Mutations in a nanobody modelled against PLAUR isoform 7

The starting design was a nanobody whose CDR2 and CDR3 loops lay against an acidic stretch of strands and neighbouring loops on PLAUR isoform 7. All structures and binding effects reported here were computed, not measured. Numbering runs sequentially along each chain, not by an antibody scheme.

Target sequence (possibly a single domain): MGHPPLLPLLLLLHTCVPASWGLRCMQCKTNGDCRVEECALGQDLCRTTIVRMWEEGEELELVEKSCTHSEKTNRTLSYRTGLKITSLTEVVCGLDLCNQGNSGE

Starting nanobody: QVQLVESVGGLVQPGDSLRLSCAASGPTVRIYAMAWFRQVPGKEREFVSHILGRRYTSYADSVEGRFTISRDSAKRTVYLQMNTLAPEDTAAYYCAASDSPSAQWYNNADIISWGQGTLVTVSS

Predicted structure:
């Protein structure tokens, strides 16, 4: 009479998680608070989004990072709203934690 | 050199509101962003809110919808309007200022000054 302890079965389950479970990306809020995000199904890319704004004599920058959907590609957009100029740059990459470096990696 | 002075906090009841202010003084340096952090004794200081420029704001999840950050037109004073206060909001509140246009508050090199802190107590 012998059933293996529940704890070793739980350890085996954890070690059986396949390496193809998903991409990991940095998730960063605009305040610079970052953590590692395990991407959902259909999110096969990491992104870094930088919004640069010229407004009231100041150049400001918002930086955001996360997992993103597989159909996303690198893009740059610029537009003007009155005296405000906004430039958006988004870079995507497909390797584990590939967006963890400097802005515009 | 830049000195930040927070307003006096207070002791309030749950559901009350309180408005904090923080004024910067000292040399003429461009302050791109101002923020509020808070700290409960024995815990790490946590981000509450920031304002970049005059209007680009961000809030911690725990305060979003209840707290509002704003900044005067001279951009040297920041305010925190705290509504629907709960005992969990009891902490020392600190303001911070940044001379970086990106306001990366988790990079110490971007922070030019901290206030001395002001205590807000919400009775339980």
């Amino acid at each position: 009479m012998g059933h293996p302890p529940l704890l070793p079965l739980l350890l085996l389950l954890h070690t059986c998680v396949p390496a193809s479970w998903g991409l990991r990306c940095m998730q960063c809020k605009t305040n610079g608070d970052c953590r590692v995000e395990e991407c959902a199904l259909g999110q096969d890319l990491c992104r870094t989004t930088i919004v640069r704004m010229w407004e009231e004599g100041e150049e400001l920058e918002l930086v955001e990072k996360s997992c993103t959907h597989s159909e996303k590609t690198n893009r740059t957009l610029s537009y003007r709203t009155g005296l405000k100029i906004t430039s958006l740059t988004e870079v995507v990459c497909g390797l584990d934690l590939c967006n963890q470096g400097n802005s515009g990696e | 050199q830049v000195q930040l002075v927070e307003s006096v906090g207070g002791l309030v009841q749950p559901g009350d509101s309180l408005r904090l202010s923080c004024a910067a003084s000292g040399p003429t340096v461009r302050i791109y962003a101002m923020a509020w952090f808070r700290q409960v004794p024995g815990k790490e200081r946590e981000f509450v809110s920031h304002i970049l420029g005059r209007r680009y704001t961000s809030y911690a999840d725990s305060v979003e919808g209840r707290f509002t950050i704003s900044r005067d037109s001279a951009k040297r004073t920041v305010y925190l309007q705290m509504n629907t206060l709960a005992p969990e909001d009891t902490a020392a509140y600190y303001c911070a200022a940044s001379d970086s246009p990106s306001a990366q508050w988790y990079n110490n090199a971007d922070i030019i000054s901290w206030g001395q802190g002001t205590l807000v107590t919400v009775s339980s």

The binder's Phe47, His50, Trp105 and Tyr106 gathered around target Asn31, while its Tyr32, Leu52 and Tyr56 rested on target Leu60. Binder Arg54, Arg55 and Lys75 formed salt bridges with target Glu56, Glu55 and Glu58, respectively. Each step mutated the incumbent, the best design up to that point.

Step 1 introduced P101R in CDR3, where proline made a backbone-to-backbone hydrogen bond with target Glu61. Predicted binding went down. The arginine lay against target Glu59, but the backbone bond was lost, perhaps because the loop was less constrained without proline.

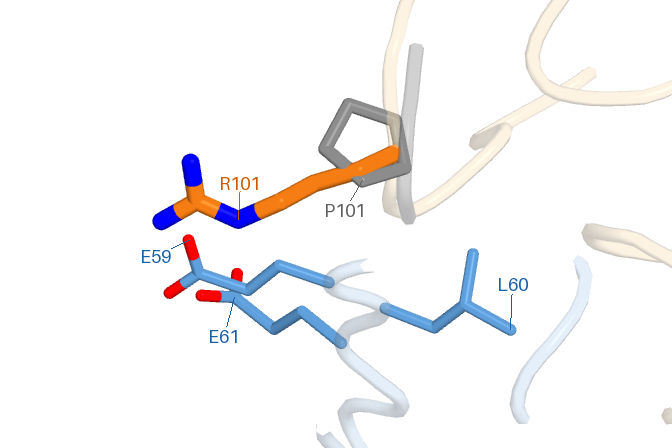
P101R beside target Glu59, Leu60 and Glu61, with the old side chain gray, the new one orange and target residues blue. Dashes in these pictures mark polar contacts in a single prediction; the text counts only contacts that most of the models share.

Step 2 combined R30K/H50L/R55H/A103T. Binder Arg30 had grazed target Gly57 and Glu58, and Ala103 target Thr30 and Asn31; His50 had rested on Asn31, and Arg55 had paired with Glu55. Weaker binding was computed, and the complex could not be modelled reliably. Losing the histidine contact or the salt bridge may have mattered, but no mutation was isolated.

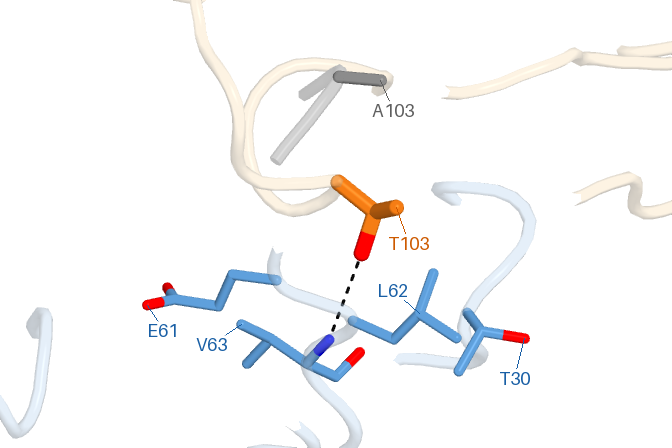
A103T with target Thr30, Glu61, Leu62 and Val63.

Step 3 made S102R, replacing a serine that lay against target Glu61. The variant was predicted to be on par with the incumbent and was not kept. Arginine formed a salt bridge with Glu61 and reached Val63, but approached the like charge of target Arg52. Binder Tyr56 also gained contact with target Leu62 and lost its hydrogen bond to Glu55, so gains and losses may have cancelled.

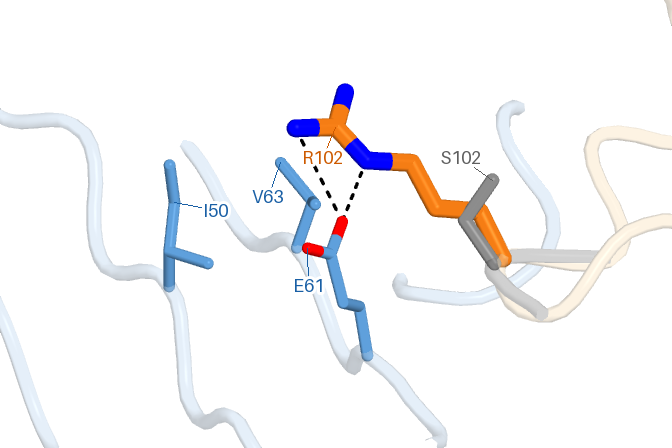
S102R with target Ile50, Glu61 and Val63.

Step 4 tested Y32F in CDR1, where the tyrosine sat against target Leu60. The mutation was harmful to predicted binding, and no dependable pose emerged. Only a hydroxyl had been removed, and the original contact did not explain the loss.

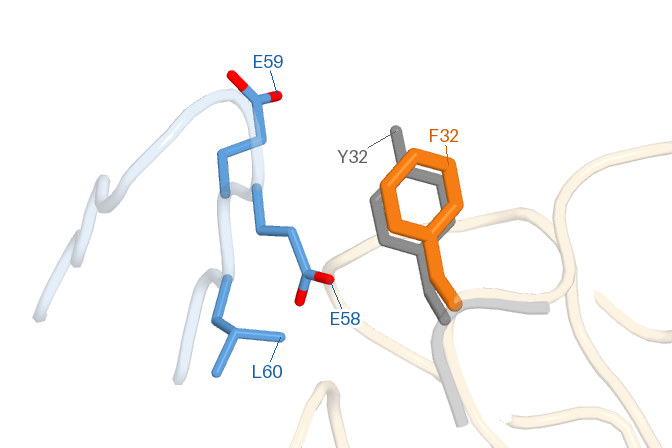
Y32F with target Glu58, Glu59 and Leu60.

Step 5 made Q104E at a CDR3 glutamine that lightly touched target Thr30, Asn31, Gly32 and Val63. This greatly weakened the predicted association and left the binding mode uncertain. Glutamate is nearly the same shape as glutamine, so its negative charge, close to target Asp33, was a plausible cause.

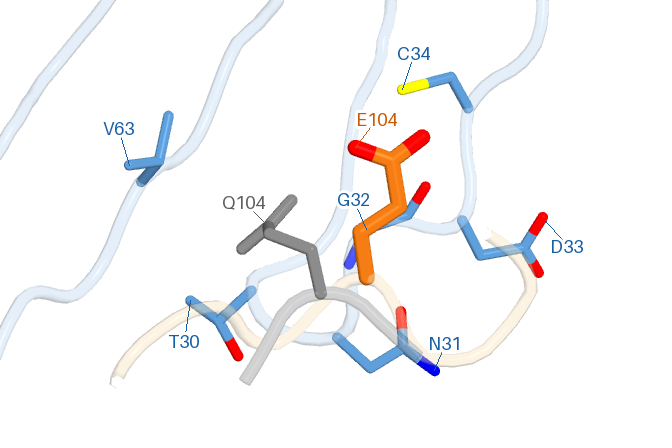
Q104E, overlaid on the earlier design's pose, with target Thr30, Asn31, Gly32, Asp33 and Val63.

Step 6 introduced R54Y in CDR2, at the arginine paired with target Glu56. Predicted binding fell sharply, with no reliable placement of the binder. A neutral ring cannot form that salt bridge, which suggested that this acidic loop needed a positive partner.

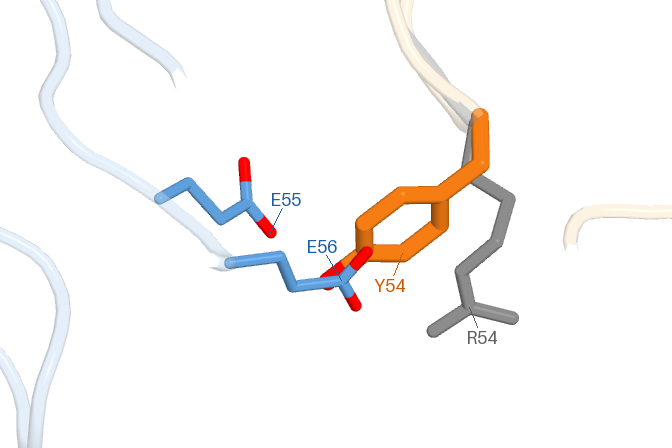
R54Y, overlaid on the earlier design's pose, with target Glu55 and Glu56.

Step 7 combined T28A/Y106F/N108D/A109D. Of the original residues, only Tyr106 had steady contacts, covering target Asn31, Gly32 and Asp33. Much weaker binding was computed, and the pose was unresolved. Either the missing hydroxyl or the extra negative charge facing an acidic target could have contributed.

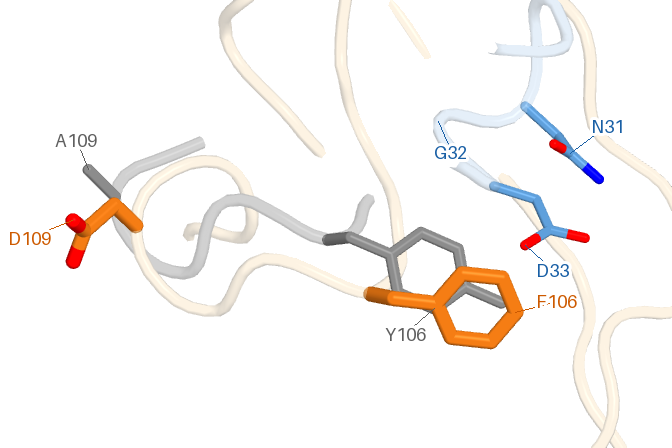
Y106F and A109D with target Asn31, Gly32 and Asp33.

Step 8 tested Y56W/S58Q/A103K/Y106F. Binder Tyr56 had lain on target Met53 and Leu60 and hydrogen-bonded to Glu55 and Lys84. Ser58 and Ala103 had brushed target Thr30, Ala103 also Asn31, and Tyr106 had covered Asn31 through Asp33. The variant was predicted to bind far more loosely and gave no trustworthy pose. Two interface tyrosines had changed together, and their effects could not be separated from the rest.

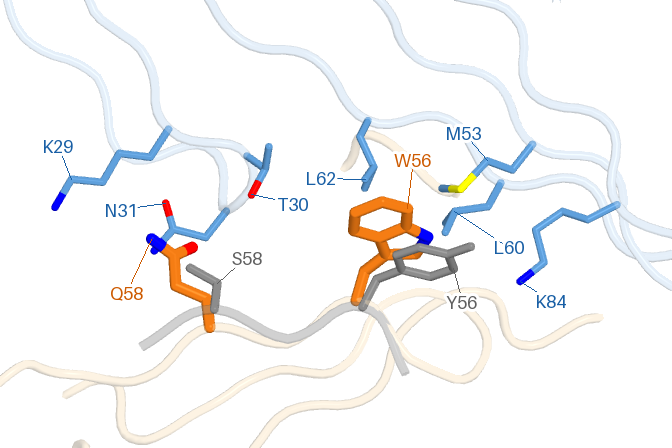
Y56W and S58Q with target Thr30, Asn31, Met53, Leu60 and Lys84.

Step 9 made Q104N, again at the glutamine bordering target Thr30, Asn31, Gly32 and Val63. It benefited predicted binding, and the variant became the incumbent. Asparagine only brushed Asn31 and Gly32, so no added contact explained the gain. Taken with Q104E, this suggested that the site suited a short, neutral side chain.

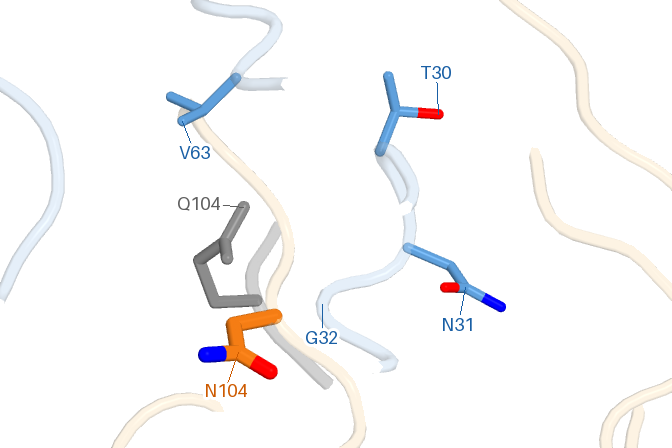
Q104N with target Thr30, Asn31, Gly32 and Val63.

Step 10 combined R30S/Y32S/Y56W/S102V. Binder Arg30 had skirted target Gly57 and Glu58, Tyr32 had covered Leu60, and Ser102 had met Glu61; Tyr56 had touched Met53 and Leu60 and bonded to Lys84. The set weakened the predicted association. Ser30 hydrogen-bonded to target Glu58 and Val102 still met Glu61, but Ser32 hardly reached Leu60 and Trp56 retained only Met53. Thinner coverage of the hydrophobic Leu60 was a possible reason.

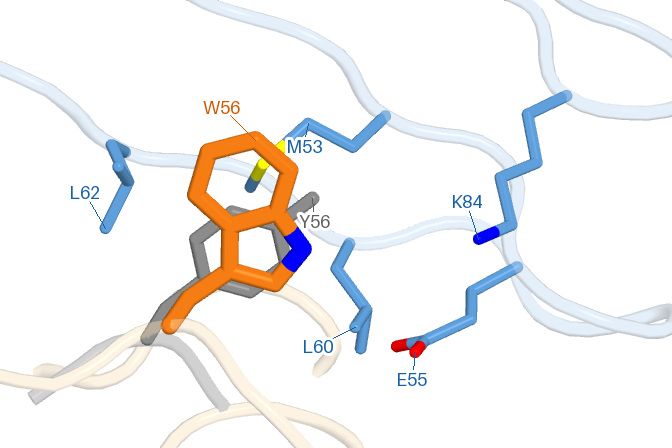
Y56W with target Met53, Leu60 and Lys84.

Step 11 returned to P101R, now alongside Asn104, with the proline still backbone-bonded to target Glu61. Predicted binding went down. This time the arginine formed a salt bridge with target Glu59, which apparently did not make up for the backbone bond it again lost.

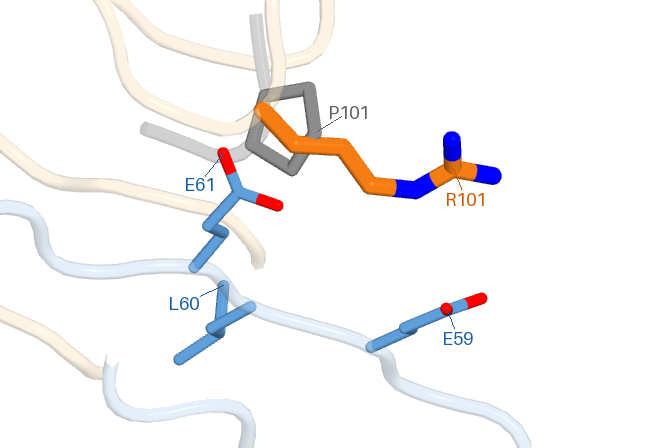
P101R with target Glu59, Leu60 and Glu61.

Step 12 made Y106I at the tyrosine spanning target Asn31, Gly32 and Asp33. Far weaker binding was computed, without a convincing pose. A flat ring can lie along the backbone exposed at a glycine, and the shorter, branched isoleucine probably could not cover that surface.

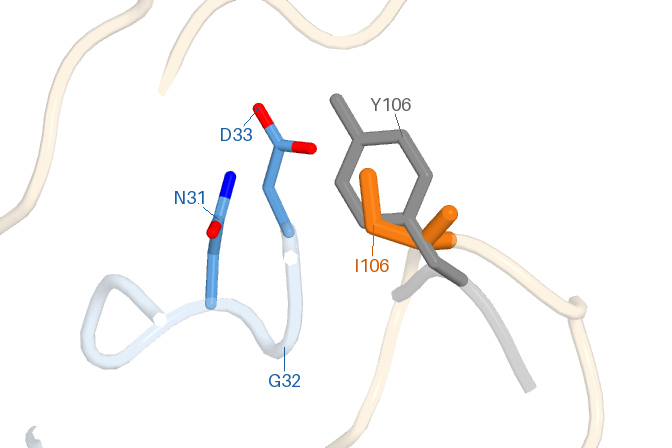
Y106I with target Asn31, Gly32 and Asp33.

Step 13 introduced S58E at a CDR2 serine in marginal contact with target Thr30. The variant was predicted to be looser than the incumbent. The glutamate gained a hydrogen bond to Thr30, so the contacts did not account for the decline.

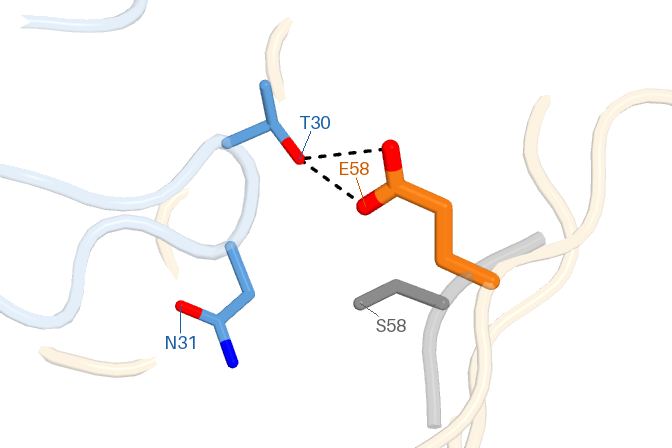
S58E with target Thr30 and Asn31.

Step 14 combined Y32F/S58E/P101R/S102R, at positions that had touched target Leu60, Thr30, the Glu61 backbone and Glu61, respectively. The set was beneficial for predicted binding, and all four mutations were carried forward. Phe32 stayed on Leu60 and binder Glu58 bonded to Thr30. Arg101 lay on Glu59 while keeping the backbone bond to Glu61, and Arg102 paired with Glu61 and touched Val63.

Elsewhere, binder Arg54 gained a backbone hydrogen bond to target Glu58 and Arg55 a salt bridge with Glu56, while Leu52 left Leu60 and Tyr56 lost its bond to Lys84. None of the four mutations had helped alone, so the gain appeared to depend on context and could not be credited to any one.

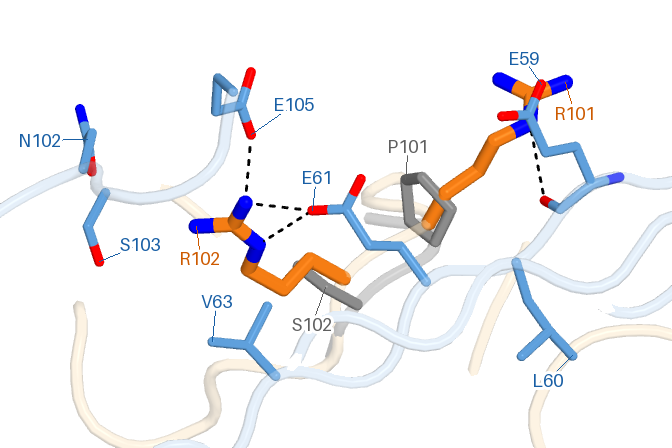
P101R and S102R with target Glu59, Glu61, Val63 and Glu105.

Step 15 made E58R, replacing the binder glutamate bonded to target Thr30. Relative to the incumbent, this greatly weakened the predicted association. The arginine pressed against target Lys29, and the salt bridge between binder Arg55 and target Glu56 disappeared. Repulsion from the lysine was a likely cause, despite the target's overall acidity.

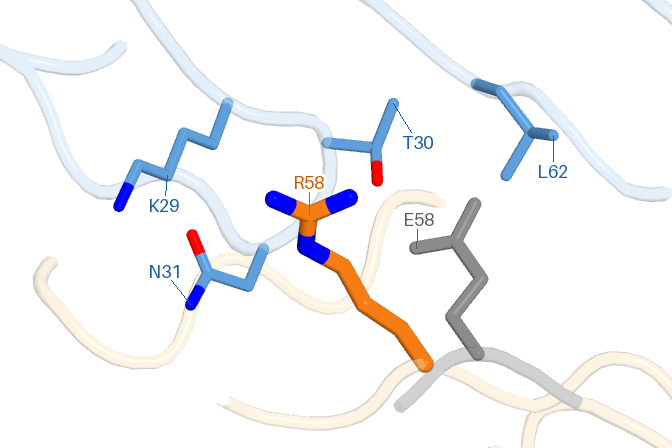
E58R with target Lys29, Thr30, Asn31 and Leu62.

Step 16 tested A109E at a CDR3 alanine with no persistent target contact. Predicted binding stayed about level, and the incumbent was retained. The glutamate made no steady contact either, and was probably too remote to matter.

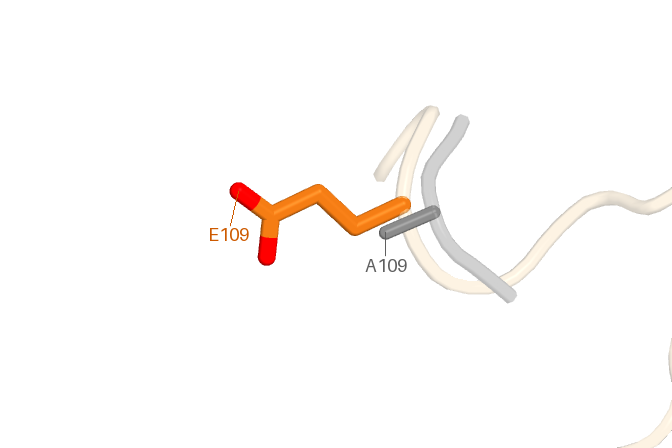
A109E, with no target residue near enough to be drawn.

Step 17 introduced S100K at another CDR3 position lacking steady contact. Tighter binding was computed, and the mutation was kept. Lysine gained no lasting partner, so contacts did not explain the improvement; longer-range attraction to the acidic surface or an effect on loop shape was possible.

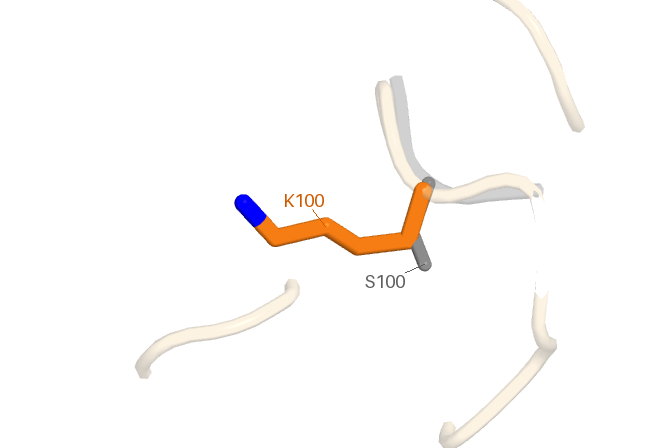
S100K, with no target residue near enough to be drawn.

The best design overall carried Y32F/S58E/S100K/P101R/S102R/Q104N. It was predicted to bind far better than the start, although confidence in its modelled interface was only moderate.

Final nanobody: QVQLVESVGGLVQPGDSLRLSCAASGPTVRIFAMAWFRQVPGKEREFVSHILGRRYTEYADSVEGRFTISRDSAKRTVYLQMNTLAPEDTAAYYCAASDKRRANWYNNADIISWGQGTLVTVSS

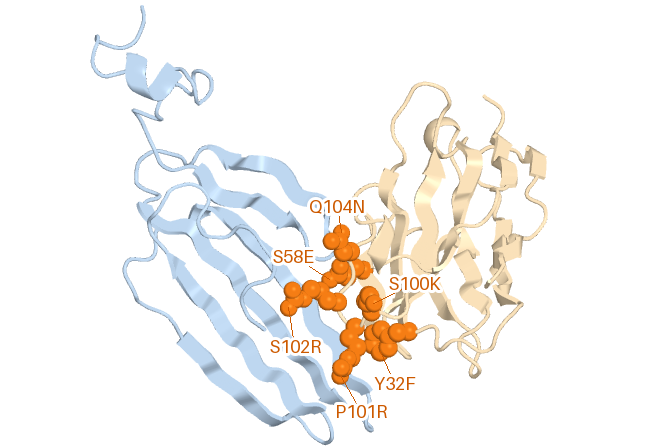
The final complex, with the target pale blue, the binder pale orange and side chains that differ from the start as orange spheres.

The predictions favored positive side chains facing the target's glutamates. In the final model, binder Arg54 and Lys75 paired with target Glu58, Arg55 with Glu55 and Glu56, Arg101 with Glu59, and Arg102 with Glu61 and Glu105. Lysine at 100 helped without steady contact. Arginines at 101 and 102 were favored only together with Phe32 and binder Glu58, and with the backbone bond from 101 to target Glu61 intact.

They also favored aromatic and hydrophobic cover on two patches. Binder Phe32, Leu52 and Tyr56 enclosed target Leu60, with Tyr56 extending to Met53 and Leu62. Binder Phe47, His50, Trp105 and Tyr106 surrounded target Asn31, with Trp105 bonded to its backbone and a short, neutral Asn104 resting on Gly32. The clearest things to avoid were glutamate at binder position 104, arginine at 58 beside target Lys29, and giving up the charge at 54 or the ring at 106.